The target is a protein from Hyphomicrobiales annotated as signal recognition particle, possibly just one domain of it. The site is mostly helical and rich in methionine, with some polar and acidic residues and adjoining loops.

Target sequence: MNKLVMIGMTFLLLGANAQAQDFEMMQLAQNLGDVLASEEPCGLTYDQDAIAAFIADKVPADDMGFNSDLSTMTMGASYMFANMSGSQKTAHCAQTERVAKSYGFIQ

The binder is a nanobody, numbered sequentially along its chain instead of by an antibody scheme.

Starting sequence: QVQLQESGGGLVQAGGSLRLSCAASGSFSKILLMDWDRQAPGKQRELVATITDDGDIKYADSVKGRFTISRDNAKNTVYLQMNSLKPEDTAVYYCNALVVSDSMSYALYWGQGTQVTVSS

This is the structural model for those sequences.
Amino acid sequence: MNKLVMIGMTFLLLGANAQAQDFEMMQLAQNLGDVLASEEPCGLTYDQDAIAAFIADKVPADDMGFNSDLSTMTMGASYMFANMSGSQKTAHCAQTERVAKSYGFIQ
Amino acid sequence: QVQLQESGGGLVQAGGSLRLSCAASGSFSKILLMDWDRQAPGKQRELVATITDDGDIKYADSVKGRFTISRDNAKNTVYLQMNSLKPEDTAVYYCNALVVSDSMSYALYWGQGTQVTVSS
């Protein structure tokens, strides 16, 4: 049942659009949270202006929940990293470097 | 698989109180935090209160001093005591939990929401 679109418009169309945007923003928060949480433990150093630019480009200015979602996902990512084996950390950090480059956070 | 079940919503006059509950059930390794969010019609979702497994608590400024979050770890249940309710507190309140699975993954789970309506 769609909780966000109860203002007398067609539920299926408006609900589907709202849920798709919420899922997209939550997925972004999780993916970004993984990358941010891995900066220090992976020995990476991100460009702070690039992070700010990424947020400005991807996150609507009126999305008041995104920063909270990002903080939550960063906590989950940090917990998981702390519980990885050395080989898992090596593999994770190799992938994190590729994603960080794709996001423009490092060269 | 984790399920979150909210309860305790309803209609209350301004100045009144409600207590929301959110019980987590299913298969999981650990709950790292539980939040209450709310969304009023035509508005963006906002964080109301959070409690971590370490007991760290945070509130939105708009509810500080009126709302209290608490947890019963034995029941995997979080509560939101809502006092001095105002019409502007009218919203659907969502419980969510950051859960670690036994397969080295984590995810944010949401309940279905419970309606709180504060009449003037």

All structures and binding outcomes here are computed predictions, not assay measurements. Each candidate is made from and compared with the working design, the best so far, which is initially the starting nanobody.

## Candidate 1

Binder Leu98, in CDR3, packs against target Thr72 and Met75. With p.Leu98His, is predicted binding tightened or loosened?

Result: Greatly loosened, by the look of it. No reliable pose emerges. The polar imidazole probably suits this largely nonpolar contact poorly, and leucine stays.

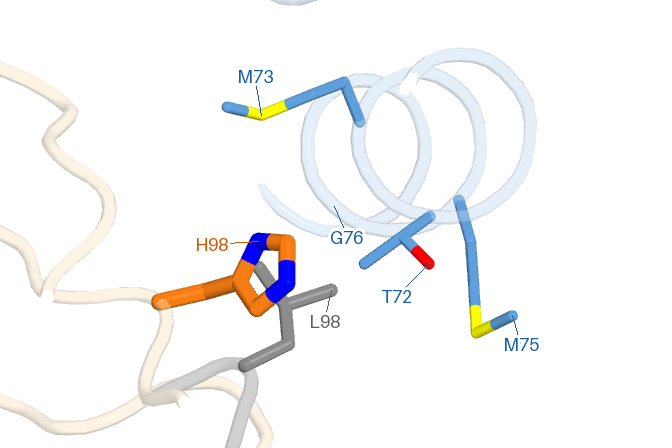
The p.Leu98His site, with the old side chain gray, the new one orange and target Thr72, Met73, Met75 and Gly76 blue. Only one of the repeated predictions is pictured each time, with dashes for its possible hydrogen bonds; the text follows the consensus of the predictions, so the two can differ.

## Candidate 2

Binder Leu108, also in CDR3, rests on target Met26. Gain, loss or no change in predicted affinity from p.Leu108Asn?

Result: Loss. The complex cannot be placed with confidence. Asparagine is close to leucine in size, but its amide likely makes a poor partner for methionine. Leucine is kept.

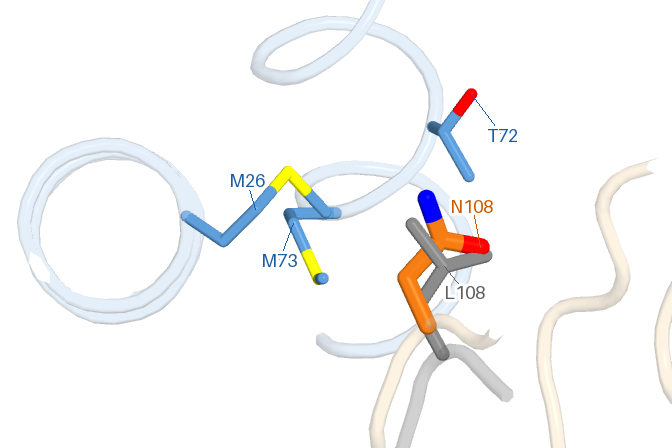
The p.Leu108Asn site with target Met26, Thr72 and Met73.

## Candidate 3

Binder Met104, in CDR3, lies against target Met80. How would p.Met104Phe change the modelled interaction?

Result: It likely wouldn't change it. The ring only grazes Met80, while a shifted pose lets binder Gln44 hydrogen-bond to the backbone of target Asp62. These changes may offset each other, and the substitution is dropped.

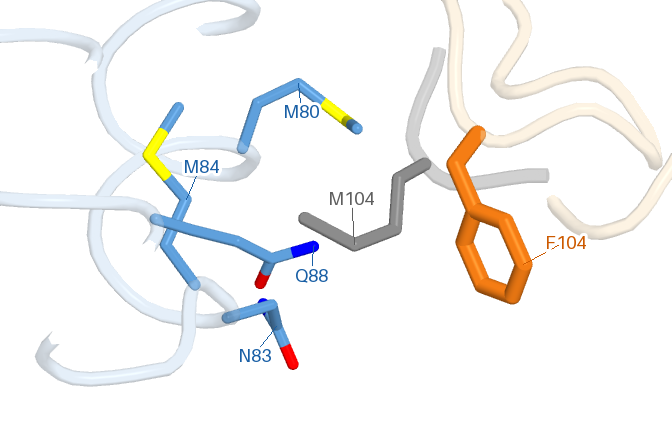
The p.Met104Phe site with target Met80, Asn83 and Met84.

## Candidate 4

Binder Leu32, in CDR1, touches target Tyr79, and binder Leu98 touches target Thr72 and Met75. Does the variant with p.Leu32Ile and p.Leu98Phe lose or gain predicted affinity?

Result: Neither gain nor loss. Ile32 reaches target Tyr79 and Met80, and Phe98 moves onto target Met73, Gly76 and Met80. As the pose shifts, binder Asp35 and Asp37 hydrogen-bond to target Thr72 and Ser68, respectively, but binder Lys30, Leu33 and Val100 lose their packing. A nonpolar ring seems tolerable at 98, at least in this pairing. Neither substitution is kept.

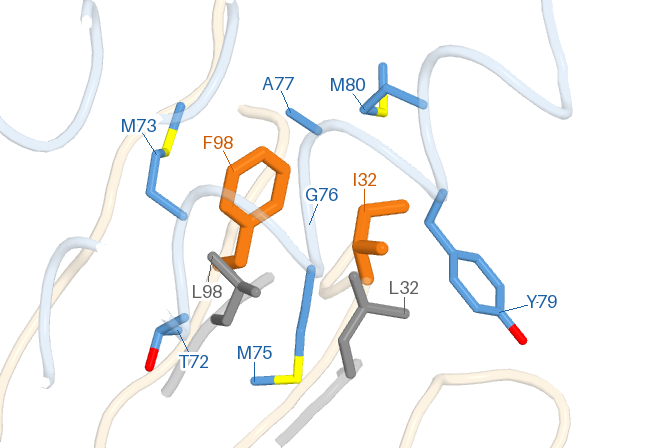
The p.Leu32Ile and p.Leu98Phe sites with target Met73, Gly76, Tyr79 and Met80.

## Candidate 5

In CDR3, binder Val100 touches target Tyr79. Binder Tyr106 lies across target Gln30, Met73, Gly76, Ala77 and Met80, with a backbone hydrogen bond to Gln30. Is the variant with p.Val100Trp and p.Tyr106His a poorer predicted binder than the working design?

Result: No, an equivalent binder. In a shifted pose, Trp100 meets target Met80. His106 hydrogen-bonds to Gln30 and retains Met80, but leaves Met73, Gly76 and Ala77. One substitution could be masking the other, and the pair is set aside.

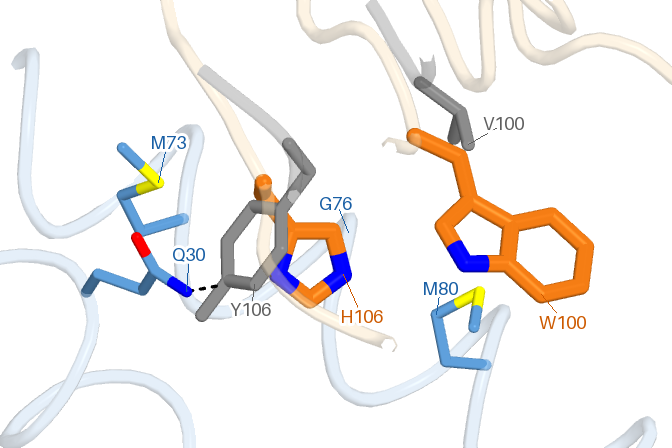
The p.Val100Trp and p.Tyr106His sites with target Gln30, Met73, Gly76 and Met80, the old binder laid onto the new pose.

## Candidate 6

Binder Asp35, in CDR1, only brushes target Thr72, while binder Tyr106 covers the patch from target Met73 to Met80. With p.Asp35Tyr and p.Tyr106Glu, is modelled binding tightened or loosened?

Result: Much loosened, it appears, with no dependable pose. A charge on that nonpolar patch could be costly, as could extra bulk at 35, but the effects cannot be separated. Both are discarded.

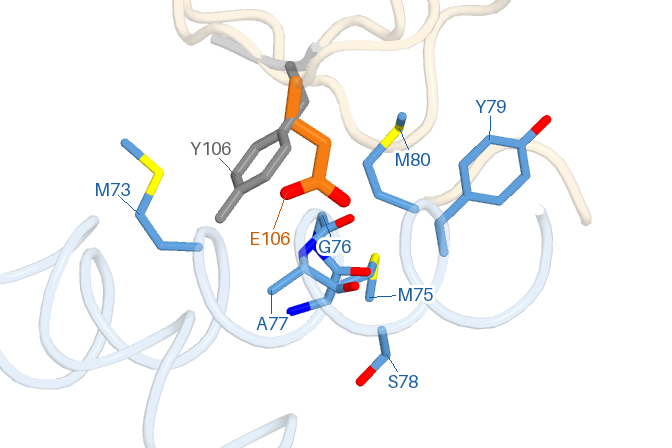
The p.Tyr106Glu site with target Met73, Gly76, Ala77 and Met80, the variant laid onto the earlier design's pose.

## Candidate 7

Binder Leu32 sits against target Tyr79. Gain, loss or no change in computed affinity from p.Leu32Phe?

Result: No change. The ring spreads over target Met75, Gly76 and Tyr79, and the hydrogen bonds from binder Asp35 and Asp37 reappear. However, the shift lifts binder Leu33 and Leu98 off target Thr72, so this looks like an even trade. Leucine remains.

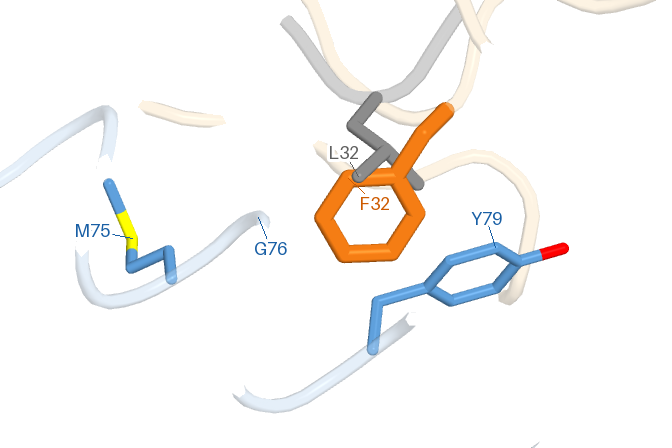
The p.Leu32Phe site with target Met75, Gly76 and Tyr79.

## Candidate 8

Binder Ser101, in CDR3, has no lasting contact with the target. How would p.Ser101Gly change the predicted interaction?

Result: It probably wouldn't. Glycine makes no steady contact either, and is not adopted. The pose still shifts much as in candidate 7, suggesting that this rearrangement needs no particular new side-chain contact.

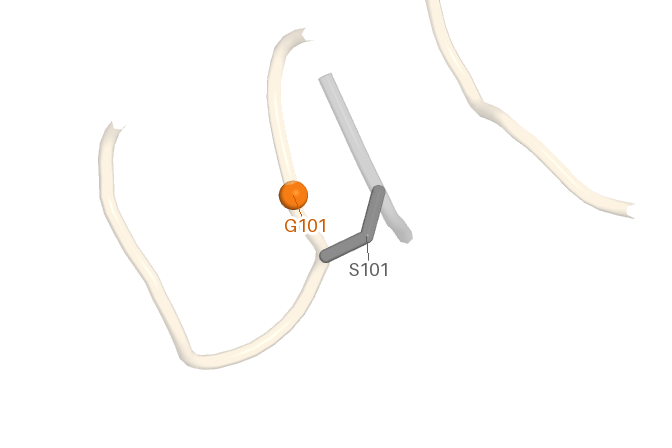
The p.Ser101Gly site, the old binder laid onto the new pose, with no target residue near enough to draw.

## Candidate 9

Binder Leu33, in CDR1, packs against target Thr72. Does the p.Leu33Ile variant lose or gain predicted affinity?

Result: Neither. Isoleucine touches target Met75 instead. Binder Asp35 and Asp37 again form hydrogen bonds, while binder Lys30 and Val100 leave target Tyr79. Reshaping this hydrocarbon side chain apparently only redistributes contacts, and the working design stands.

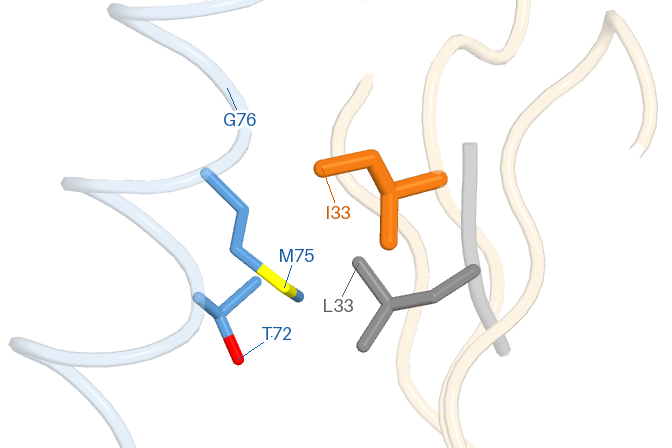
The p.Leu33Ile site with target Thr72 and Met75.

## Candidate 10

Binder Leu33 touches target Thr72, whereas binder Asp54, in CDR2, has no steady partner on the target. Is the variant with p.Leu33Lys and p.Asp54Glu a poorer predicted binder?

Result: No, it is a better binder. Lys33 hydrogen-bonds to Thr72 and packs against both it and target Met75, as suits a long hydrocarbon stem with a polar tip. Glu54 makes no steady contact, and the shifted pose lets binder Gln44 bond to the backbone of target Asp62. Lysine is the more obvious explanation, though this pair cannot establish that. Both enter the working design.

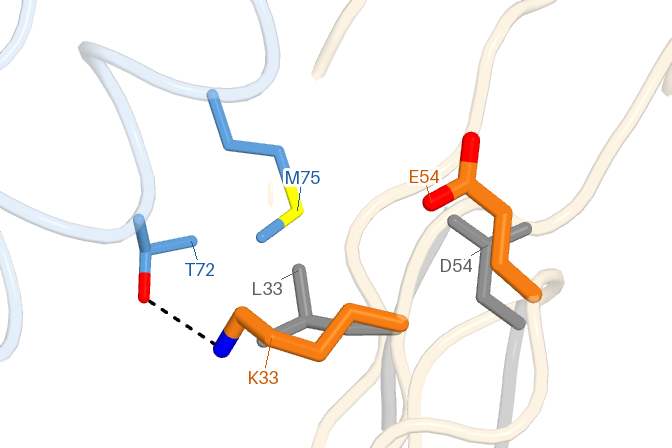
The p.Leu33Lys and p.Asp54Glu sites with target Thr72 and Met75.

## Candidate 11

Binder Asp35 grazes target Thr72, and binder Leu98 now packs against target Thr72, Met75 and Gly76. With p.Asp35Asn and p.Leu98Ser, is predicted binding tightened or loosened?

Result: Sharply loosened, by the look of it. No credible pose is found, and both are dropped. Losing nonpolar bulk at 98 would fit the histidine result, but removing the charge at 35 may also matter.

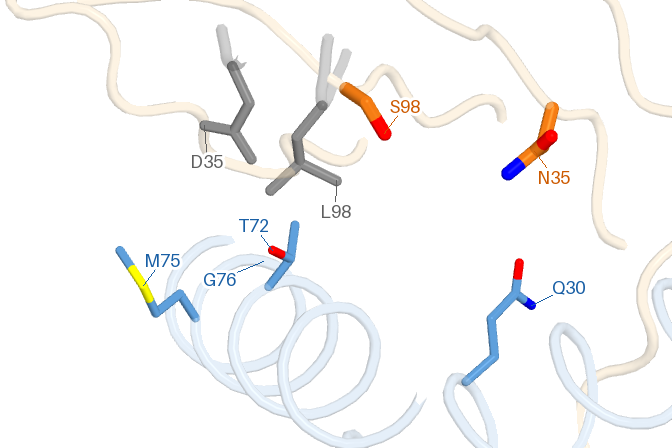
The p.Asp35Asn and p.Leu98Ser sites with target Thr72, Met75 and Gly76.

## Candidate 12

Binder Lys33 hydrogen-bonds to target Thr72 and packs against it and target Met75. Gain, loss or no change in predicted affinity from p.Lys33Val?

Result: Loss. Valine retains only Met75. In the shifted pose binder Asp35 bonds to Thr72, but binder Asp37 approaches the like-charged target Asp69. Since binder Glu54 is unchanged, the comparison supports a contribution from lysine itself, probably through its reach and hydrogen bond. Lysine stays.

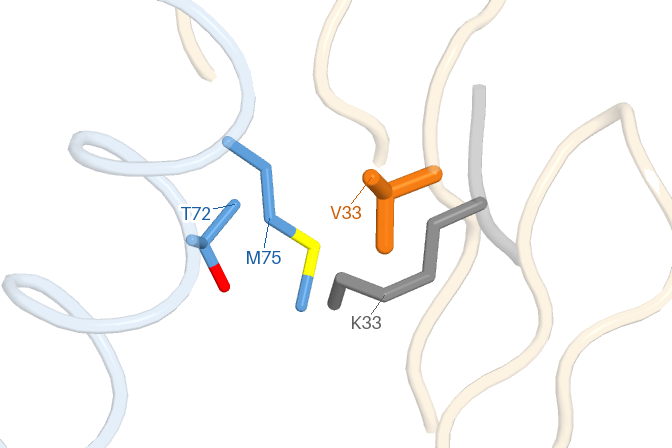
The p.Lys33Val site with target Thr72 and Met75.

## Candidate 13

Binder Val100 rests on target Tyr79. How would p.Val100Trp alone change the modelled interaction?

Result: It would strengthen it. The broad indole spans target Tyr79, Met80 and Asn83. The pose adjusts, moving binder Met104 from Met80 to Asn83, taking binder Lys30 off Tyr79 and breaking the backbone bond from binder Tyr106 to target Gln30. The wider packing seems to outweigh those losses, and Trp100 is carried forward. In candidate 5, either His106 or the different background may have hidden this benefit.

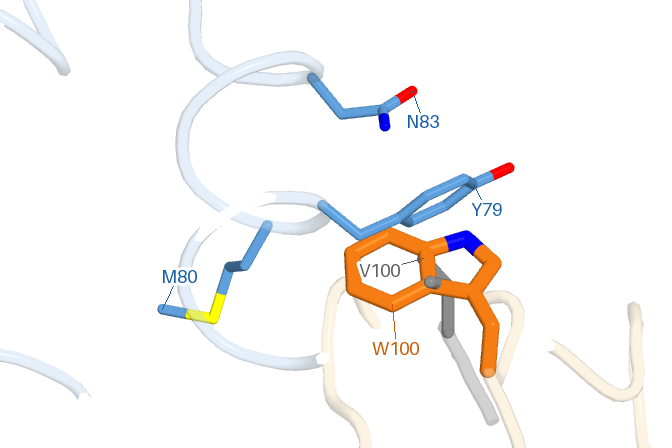
The p.Val100Trp site with target Tyr79, Met80 and Asn83.

## Candidate 14

Binder Lys33 engages target Thr72 and Met75, and binder Leu108 now nestles against target Met26, Thr72 and Met73. Does the variant with p.Lys33Leu and p.Leu108Tyr lose or gain predicted affinity?

Result: It loses a great deal, and no trustworthy pose remains. Leucine cannot supply lysine's hydrogen bond, and tyrosine may crowd the space at 108. Their shares of the loss are unknown, and neither is kept.

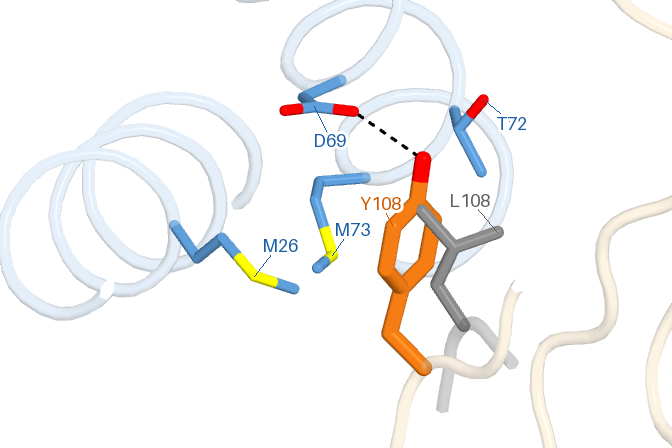
The p.Leu108Tyr site with target Met26, Asp69, Thr72 and Met73.

## Candidate 15

Binder Tyr106 packs across target Gln30, Met73, Gly76, Ala77 and Met80. Is the p.Tyr106Ile variant a poorer predicted binder than the working design?

Result: Yes, a far poorer binder. Isoleucine holds only Gly76 and Met80, and the shift also pulls binder Leu98 off Gly76. Hydrophobicity alone seems insufficient. A flat ring may best fit the helix surface left open by glycine and alanine, which would also explain the tolerance of histidine in candidate 5. Tyrosine is retained.

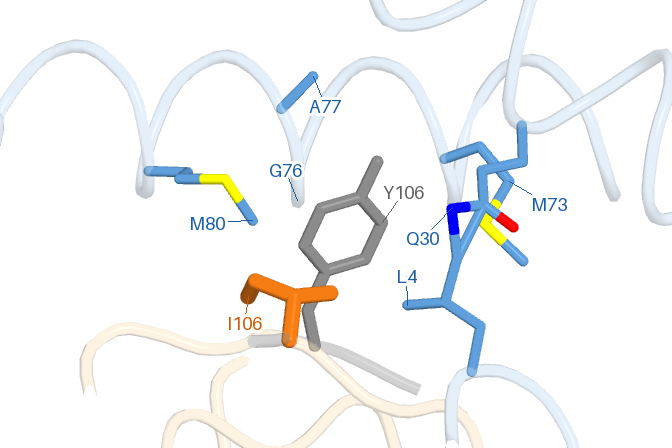
The p.Tyr106Ile site with target Gln30, Met73, Gly76, Ala77 and Met80.

## Candidate 16

Binder Ser103, in CDR3, makes no steady contact with the target. With p.Ser103Asp, is predicted binding tightened or loosened?

Result: Tightened, by the look of it. Aspartate makes no steady contact either, so the contacts do not explain the gain. An effect on loop shape or overall charge is possible. Asp103 joins the working design.

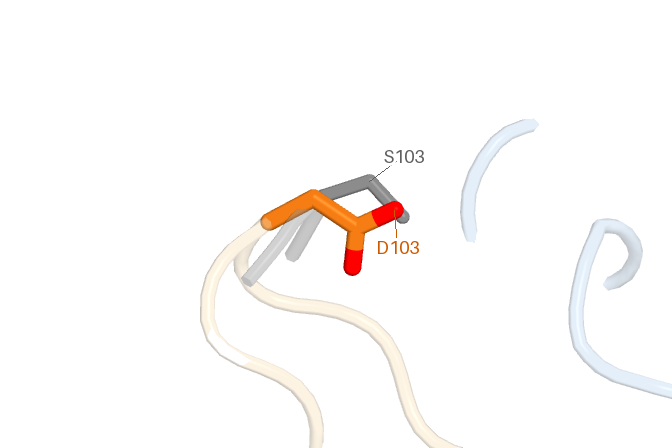
The p.Ser103Asp site, with no target residue close enough to draw.

## Candidate 17

Binder Met104 now leans on target Asn83. Gain, loss or no change in computed affinity from p.Met104His?

Result: No change. Histidine only skims target Met80 and Asn83, while a shift brings binder Tyr109 against target Val5. Together with the phenylalanine result, this suggests a permissive position. Methionine stays.

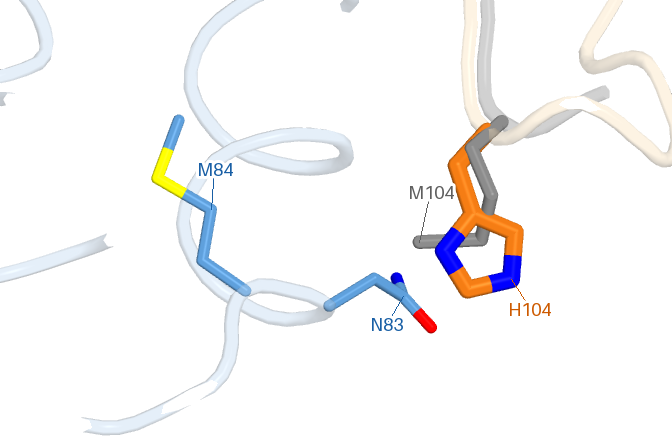
The p.Met104His site with target Asn83 and Met84.

## Candidate 18

Binder Leu32 packs against target Tyr79, and binder Asp35 lightly touches target Ser68 and Thr72. How would p.Leu32Thr with p.Asp35Lys change the predicted interaction?

Result: It would greatly weaken it, leaving no convincing pose. Threonine offers Tyr79 less nonpolar surface, and lysine reverses a charge near binder Lys33. Either could be responsible, and both are discarded.

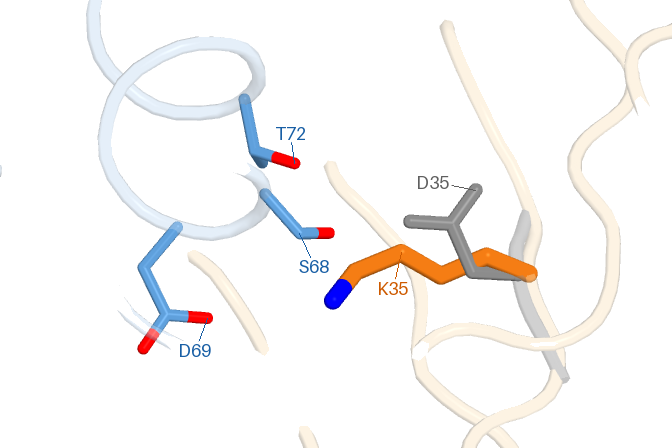
The p.Asp35Lys site with target Ser68, Asp69 and Thr72, the variant laid onto the earlier design's pose.

## The final design

The best design overall is candidate 16, carrying p.Leu33Lys, p.Asp54Glu, p.Val100Trp and p.Ser103Asp. It is predicted to bind far better than the starting nanobody, with a confidently modelled interface.

Final sequence: QVQLQESGGGLVQAGGSLRLSCAASGSFSKILKMDWDRQAPGKQRELVATITDEGDIKYADSVKGRFTISRDNAKNTVYLQMNSLKPEDTAVYYCNALVWSDDMSYALYWGQGTQVTVSS

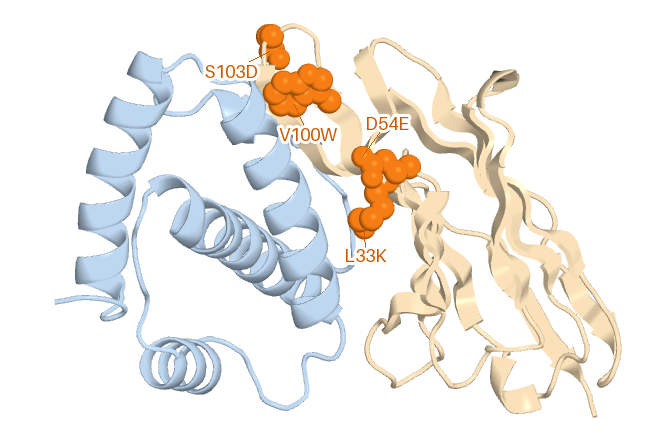
The whole final complex, target pale blue and binder pale orange, with side chains that differ from the start shown as orange spheres.

## What the target asks of a binder

The predictions favor broad packing along the target helix from Thr72 to Asn83. On the binder, that means a nonpolar residue such as leucine at 98 against target Thr72, Met75 and Gly76, tryptophan at 100 over target Tyr79, Met80 and Asn83, and a ring such as tyrosine at 106 over target Gly76, Ala77 and Met80. Binder Leu108 covers target Met26, Thr72 and Met73, and a sizeable nonpolar residue at 32 meets target Tyr79.

At binder position 33, they favor lysine, which both packs against and hydrogen-bonds to target Thr72. The framework adds a salt bridge from binder Arg45 to target Asp69, plus packing of binder Leu47 on target Ser68 and binder Gln44 on target Met64, though these positions are never varied. Binder Asp103 is favored for unclear reasons, Glu54 has no demonstrated benefit of its own, and position 104 is forgiving.

The predictions argue against polar replacements for binder Leu98 or Leu108, giving up the ring at 106, and shortening Lys33 to valine. Replacing binder Asp35 also calls for caution: every candidate that does so fares far worse, although always alongside a second substitution that could explain the loss.